The binder covers a mostly helical surface of its target, a DUF86 domain-containing protein. Methionine, leucine, alanine and phenylalanine side chains form a nonpolar patch there, bordered by acidic and basic residues and by loops that supply an aspartate, an isoleucine and a tyrosine.

Target sequence: MTAIDDFTRLKHIADACQEALDFIKGITRQELENDRMLSLALVKELEIIGEATNHISSELKNRHPDVSWQDMIGMRNRLVHVYFGINYDIVWQTITENLPILLAQINDILKLDFPQNKSL

Starting minibinder, 87 residues: SLRLTPELERDLREAGRAFAIDLGGDDEQQEELADLLVENINNDRSLRAFAKVFVRHGSFSERARERGVDVAAVQAAFRRLIAAIDA

Backbone model:
């Protein structure tokens, strides 16, 4: 395993966070619940974040213990236990409250641990 | 605005089934999501969001591949869909 594997996964997390935030820009909680296709796209974004987080090295996670790594890894199980049983409150809360914090934390890790990468 | 051709409808249905497989859906849920995509062909915001997620995730669905889904073909169909929405 190399530092490039962690860098790539951190970039995937940041991109998925930003994309999820973009998808909900300008909509309400009720609009989300009434748009099943958008909601499923957001569930997939959260699954992508969790999968990438699961593959971040323990060494990097130990250097950044302020990040709630385990909460992100378990995301899919909290959001969807049954395919059509989406928990819209948790999806909404995760995207609106947790993802902005995670995105800022991931961007800080990218700056601190990978300072030579300018392409972001 | 998109025109629903037989080819586009088939591509959307295959994509919906693949996405449901990726989420762990059973056969009924696969057909429900296939129907959902076709029914929402004119919901540009949501269809674009769905399509971007499908195209972006290159490892999209080991589960779908195990079920025999041609993931590359599905991704190509979504790229065509995004281009049509943006045109």

All structures here are modelled, and every verdict on binding is a prediction drawn from them, not a measurement. Each candidate is an edit of the parent, meaning the best design so far.

## Valine in place of Leu37

In which direction, if any, does valine in place of Leu37 move binding? Downward: predicted binding deteriorates, and the parent keeps leucine.

Both side chains reach from the binder's second helix to target Met37, so the contacts alone do not explain the loss. Valine is shorter and less favorable in helices, and either property could matter.

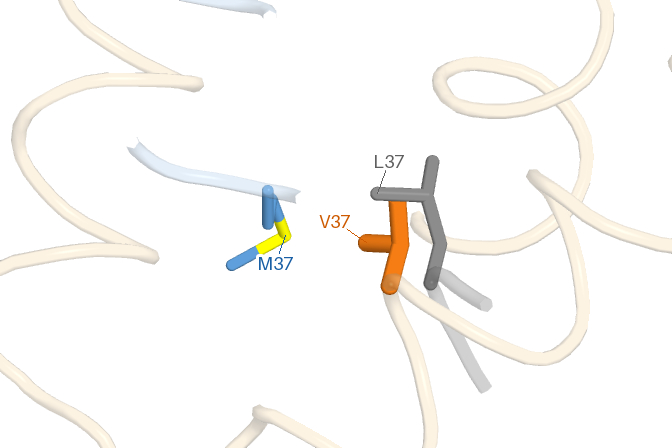
Valine (new, orange) in place of binder Leu37 (old, gray), with target Met37 (blue). Here and below, any dashes link polar atoms that lie close in one sampled model; the discussion ignores those that don't recur across predictions.

## Glutamine in place of Phe19

What is the net effect of glutamine in place of Phe19? A large loss in predicted binding, so the edit is dropped.

From the first helix, the phenylalanine ring rests against target Leu40 and Lys44. Glutamine only grazes Lys44, and a new contact between binder Ala20 and target Phe84 does not compensate. A polar amide is probably a poor cover for leucine and the hydrocarbon stem of lysine.

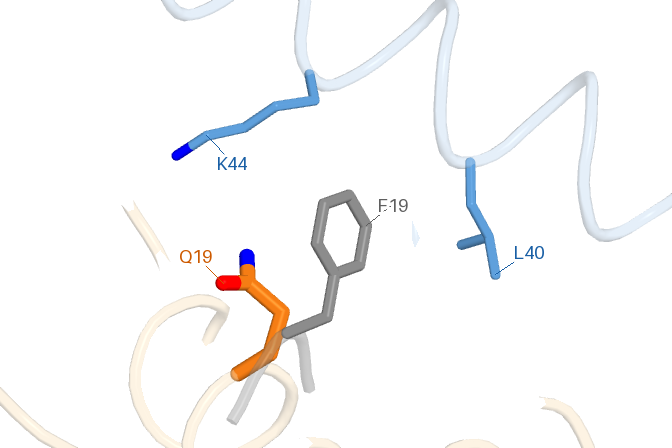
Glutamine in place of binder Phe19, with target Leu40 and Lys44.

## Tryptophan in place of Leu33

What does tryptophan in place of Leu33 do to binding? It greatly weakens predicted binding, and leucine stays.

This second-helix leucine touches both Leu40 and Tyr83 of the target. Tryptophan keeps Leu40 but loses Tyr83, despite its greater size. Its broad, rigid ring may be unable to settle where leucine fits.

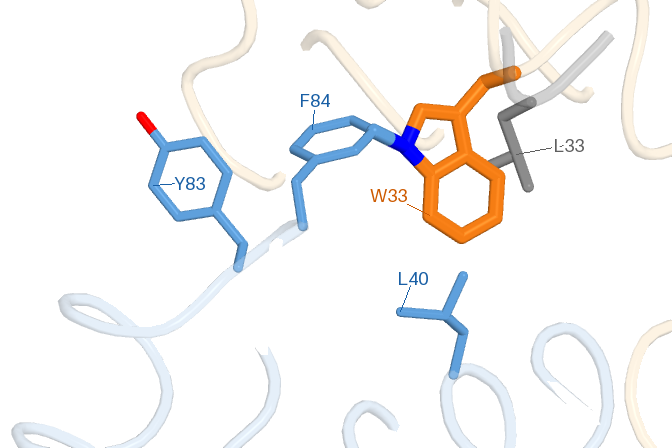
Tryptophan in place of binder Leu33, with target Leu40, Tyr83 and Phe84.

## Aspartate in place of Gln29

Does the candidate with aspartate in place of Gln29 bind more tightly than the parent? No, it is predicted to bind less tightly and is set aside.

Glutamine, on the second helix, lies against target Tyr83 and Phe84, whereas aspartate reaches only Phe84. A shorter, charged side chain likely suits these aromatic rings less well. The loss comes despite a new salt bridge from binder Glu32 to target Arg36.

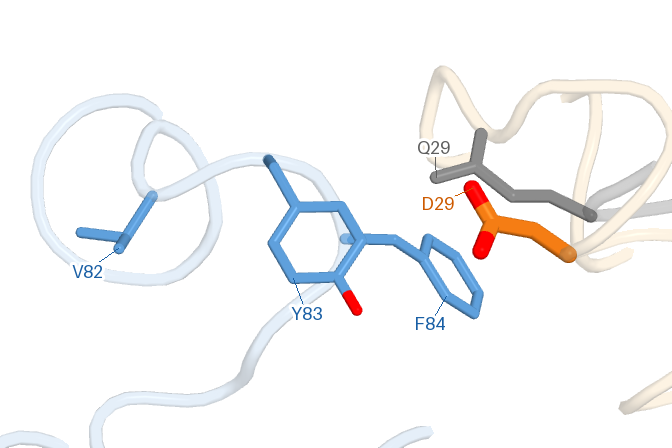
Aspartate in place of binder Gln29, with target Val82, Tyr83 and Phe84.

## Glutamine in place of Ser46

Suppose the binder has glutamine in place of Ser46. Is binding predicted to drop? Yes, sharply, so serine is retained.

Near the start of the third helix, serine hydrogen-bonds to target Asp35 and nestles against Met37 and Leu38. The candidate cannot be placed reliably on the target, so its contacts are unknown. One plausible reading is that this spot has room for a small hydroxyl group but not a long amide.

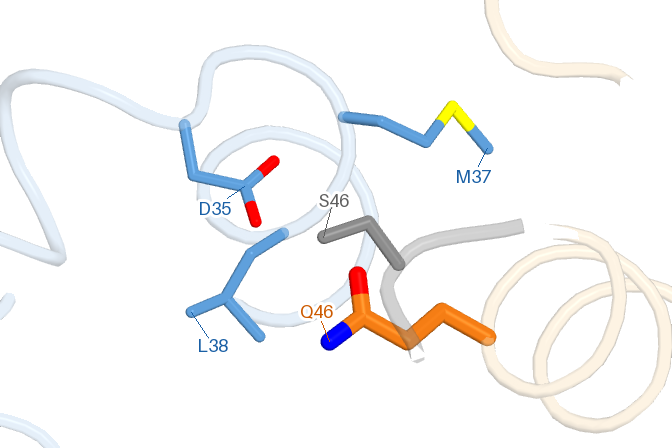
Glutamine in place of binder Ser46, with target Asp35, Met37 and Leu38.

## Leucine in place of Ala49

Would leucine in place of Ala49 help or hurt the interaction? It is predicted to hurt, and alanine remains.

Either residue meets target Phe23 from the third helix, so the contacts offer no clear cause. Leucine finds no new partner for its extra bulk, which suggests that a methyl group may already fill the space.

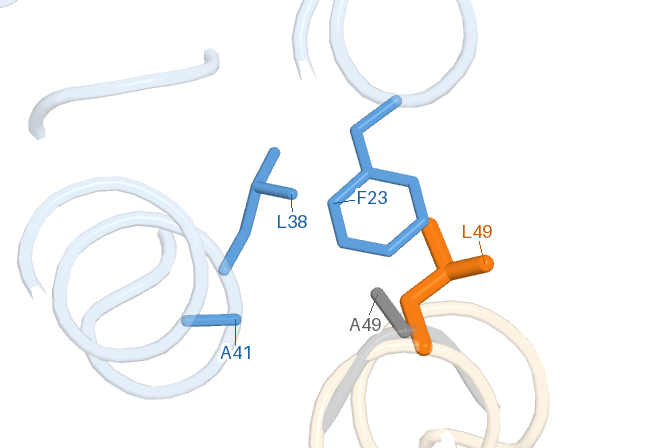
Leucine in place of binder Ala49, with target Phe23, Leu38 and Ala41.

## Isoleucine in place of Phe50

Which way, if at all, does binding shift with isoleucine in place of Phe50? Upward: predicted binding improves, and this candidate becomes the parent.

The third-helix position stays in contact with target Met37, and binder Asn43, in the preceding loop, now touches that methionine too. Isoleucine is still nonpolar but more compact than the ring, which may let the binder close more snugly around Met37.

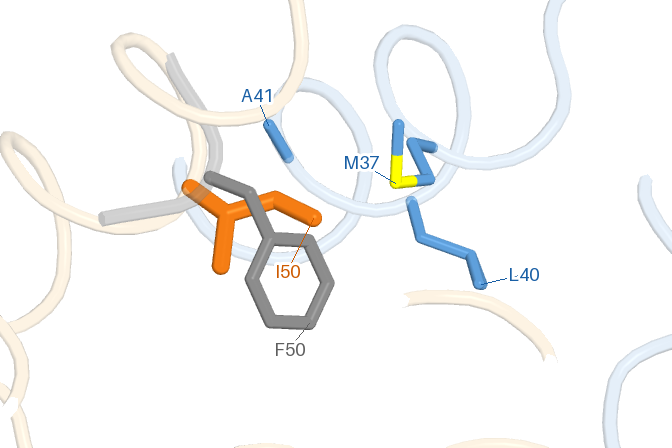
Isoleucine in place of binder Phe50, with target Met37, Leu40 and Ala41.

## Tryptophan in place of Ser59

On balance, what comes of tryptophan in place of Ser59? A large net loss in computed binding, leaving the parent unchanged.

Serine, late in the third helix, makes a backbone hydrogen bond to target Lys44. Tryptophan instead leans on target Ile48 and Glu51, while binder Arg56 loses its salt bridge to target Glu45. Accommodating the ring may shift the helix at the expense of these polar contacts.

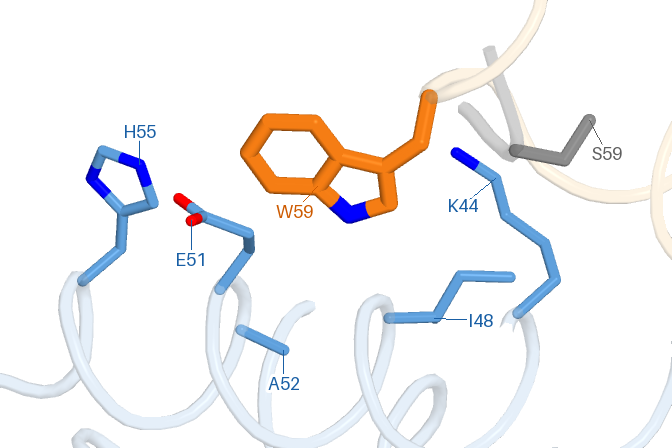
Tryptophan in place of binder Ser59, with target residues including Lys44, Ile48 and Glu51.

## Tyrosine in place of Ser59

How does tyrosine in place of Ser59 affect binding? It weakens modelled binding, so serine stays.

Tyrosine hydrogen-bonds to target His12 and touches Ile48. Binder Glu32 also pairs with target Arg36, and binder Lys52 meets target Glu19. Yet, as with tryptophan, the backbone bond to target Lys44 and the bridge from binder Arg56 to target Glu45 disappear. Both aromatics seem to disturb more than they add.

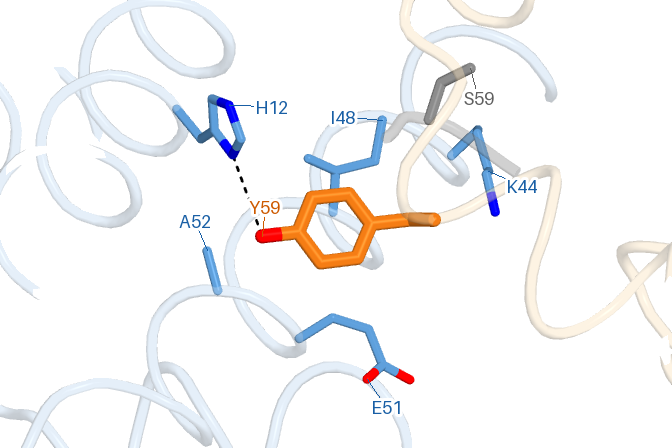
Tyrosine in place of binder Ser59, with target residues including His12, Lys44 and Ile48.

## Arginine in place of Phe60

With arginine in place of Phe60, does the candidate hold the target more tightly than the parent? Yes, it is predicted to, and Arg60 is carried forward alongside Ile50.

The third-helix phenylalanine only brushes target Lys44, whereas arginine lies against target His12. Around target Lys44, binder Phe19 and Asp22 gain packing and Asp22 gains a backbone hydrogen bond, while binder Phe54 loses its contact and Ser59 its bond. Binder Asp22 also no longer sits near the like charge of target Glu47. A long, flexible polar side chain may suit this edge better than an underused ring, though the wider rearrangement could matter as much.

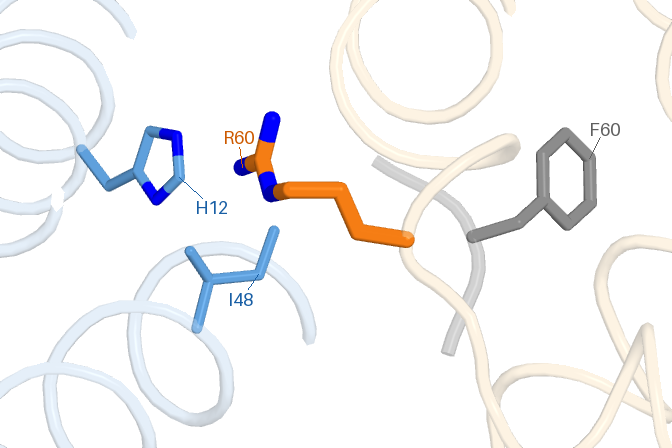
Arginine in place of binder Phe60, with the old binder laid onto the new pose beside target His12 and Ile48.

## Tryptophan in place of Leu37

If the binder carries tryptophan in place of Leu37, is binding expected to fall? Yes, it is expected to fall steeply, and the edit is discarded.

Tryptophan keeps leucine's contact with target Met37 and adds Leu40, which binder Ile50 now reaches too. However, binder Leu23 loses target Leu40, and binder Asp22 loses its packing and backbone bond with target Lys44. The ring may crowd out the first helix. Since valine also fares poorly, leucine appears well sized for this position.

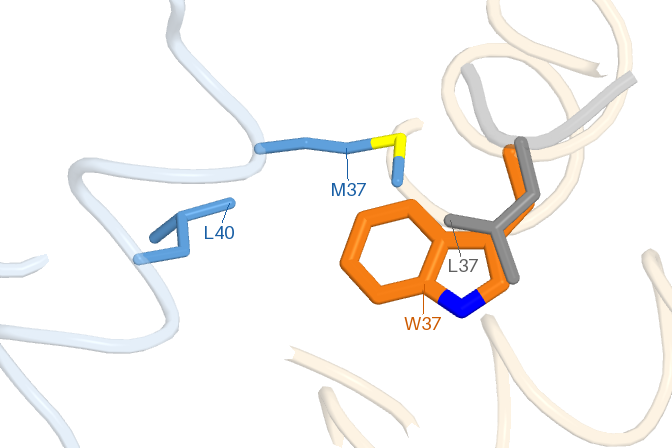
Tryptophan in place of binder Leu37, with target Met37 and Leu40.

## Methionine in place of Leu47

Is methionine in place of Leu47 a help or a hindrance? Neither, really: predicted binding is about the same, and the parent stands.

Both residues contact target Met37 from the third helix, although binder Arg56 no longer rests on target Asp15. The two similarly sized nonpolar side chains seem to do much the same job.

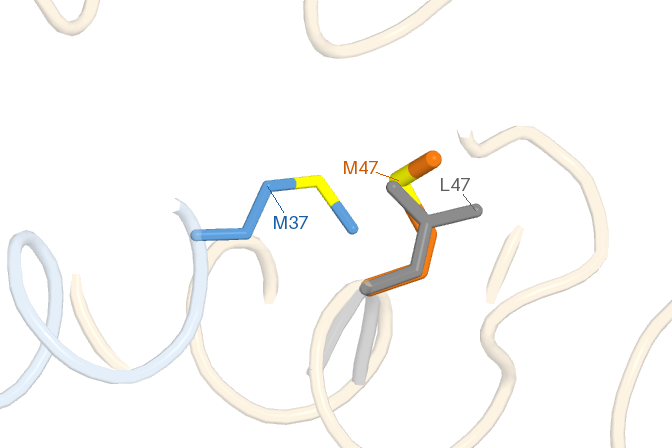
Methionine in place of binder Leu47, with target Met37.

## Tyrosine in place of Arg63

Does binding go up, down or nowhere with tyrosine in place of Arg63? Down: predicted binding deteriorates greatly, so arginine is kept.

This fourth-helix arginine sits near the positive charges of target Lys44 and Arg76, but it also forms a salt bridge with target Glu47. Tyrosine finds no lasting contact. Binder Asp22 also loses its backbone bond to target Lys44, and binder Leu23 parts from target Leu40 and Lys44. The bridge may help hold this whole region in place, outweighing the nearby repulsion.

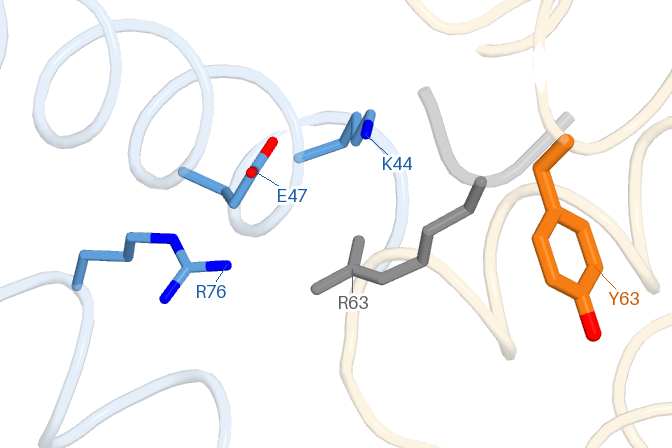
Tyrosine in place of binder Arg63, with target Lys44, Glu47 and Arg76.

## Arginine in place of Asp22

What is the overall result of arginine in place of the binder's Asp22? A heavy net loss in predicted binding, and aspartate remains.

From the first helix, aspartate engages target Lys44 through packing, a backbone hydrogen bond and a salt bridge. Arginine trades all of these for a positive charge beside the lysine, so repulsion is the likely cause. Binder Leu23 also loses target Leu40, binder Arg63 loses its bridge to target Glu47, and binder Arg56 swaps a bridge to target Glu45 for one to Asp15.

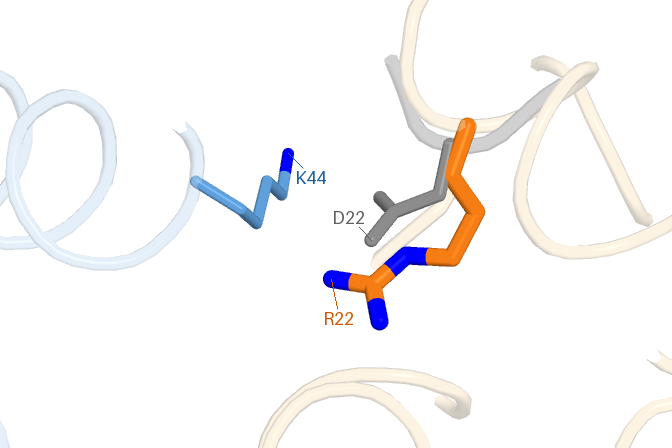
Arginine in place of binder Asp22, with target Lys44.

## Tyrosine in place of Arg45

What happens to binding with tyrosine in place of Arg45? Nothing notable: computed binding holds steady, and the edit is not adopted.

Arginine, early in the third helix, touches target Ile27 and forms a salt bridge with Asp35. Tyrosine gives up the bridge, but lies against target Phe23, Ile27 and Leu38 and hydrogen-bonds to the backbone of the target's own Asp22 and Phe23. The gains apparently offset the loss.

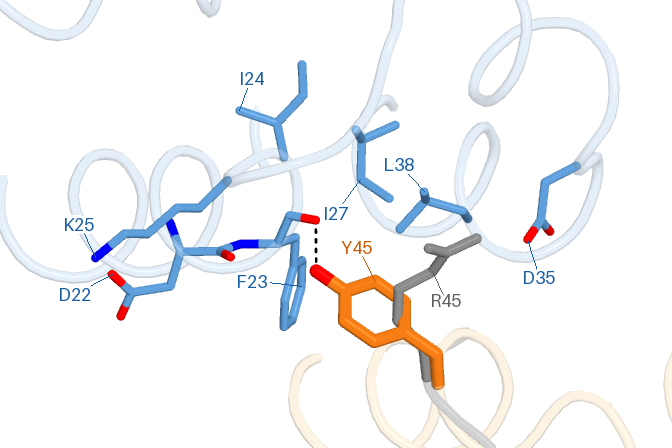
Tyrosine in place of binder Arg45, with target residues including Asp22, Phe23, Ile27, Asp35 and Leu38.

## Isoleucine in place of Leu23

Does isoleucine in place of Leu23 give tighter binding than the parent? No, it is predicted to be about as tight, and leucine stays.

Both first-helix residues contact target Leu40 and Lys44, and isoleucine adds Val82. Elsewhere, binder Lys52 and His57 gain contacts with target Glu19, and binder Arg56 bridges to target Asp15. Meanwhile binder Phe19, Arg45 and Ile50 lose their links to target Lys44, Asp35 and Ala41, respectively. These exchanges seem to cancel out.

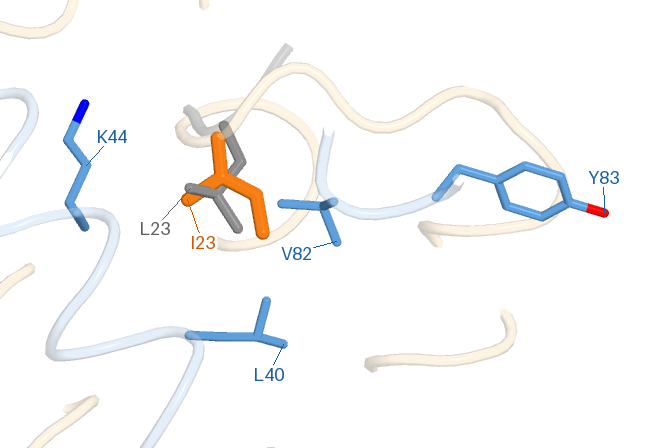
Isoleucine in place of binder Leu23, with target Leu40, Lys44, Val82 and Tyr83.

## What the predictions favor

The best design combines isoleucine in place of Phe50 with arginine in place of Phe60. It is predicted to bind far better than the starting design, and its interface is modelled with confidence.

Final sequence: SLRLTPELERDLREAGRAFAIDLGGDDEQQEELADLLVENINNDRSLRAIAKVFVRHGSRSERARERGVDVAAVQAAFRRLIAAIDA

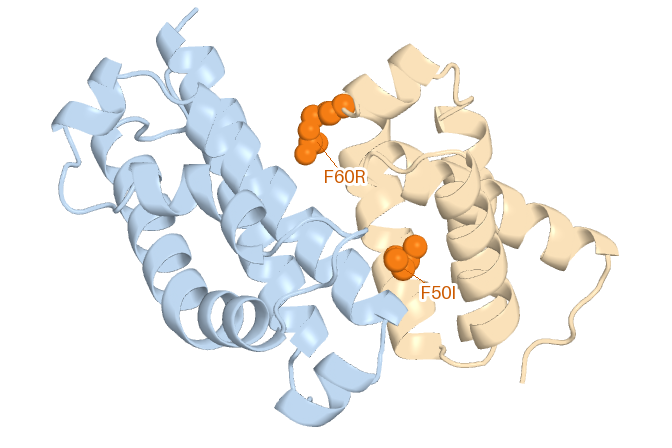
The whole final complex, with the target pale blue, the binder pale orange, and the edited side chains Ile50 and Arg60 as orange spheres.

Over target Met37 and Leu40, the predictions favor well-fitted nonpolar side chains: phenylalanine at binder position 19, leucine at 33 and 37, and isoleucine at 50. Positions 23 and 47 tolerate a similar nonpolar substitute for leucine. Small residues are preferred at binder Ser46, which bonds to target Asp35, and at Ala49 and Ser59.

Around that patch, they favor complementary charges, with binder Asp22 facing target Lys44 and binder Arg63 facing target Glu47, along with binder Arg60 against target His12. Binder Arg56 bridges to target Glu19 and Glu45, though no edit tests it directly. The predictions argue against a polar amide at position 19, valine at 37, aspartate at 29, a positive charge at 22, tyrosine at 63, and added bulk at 33, 37, 46, 49 or 59.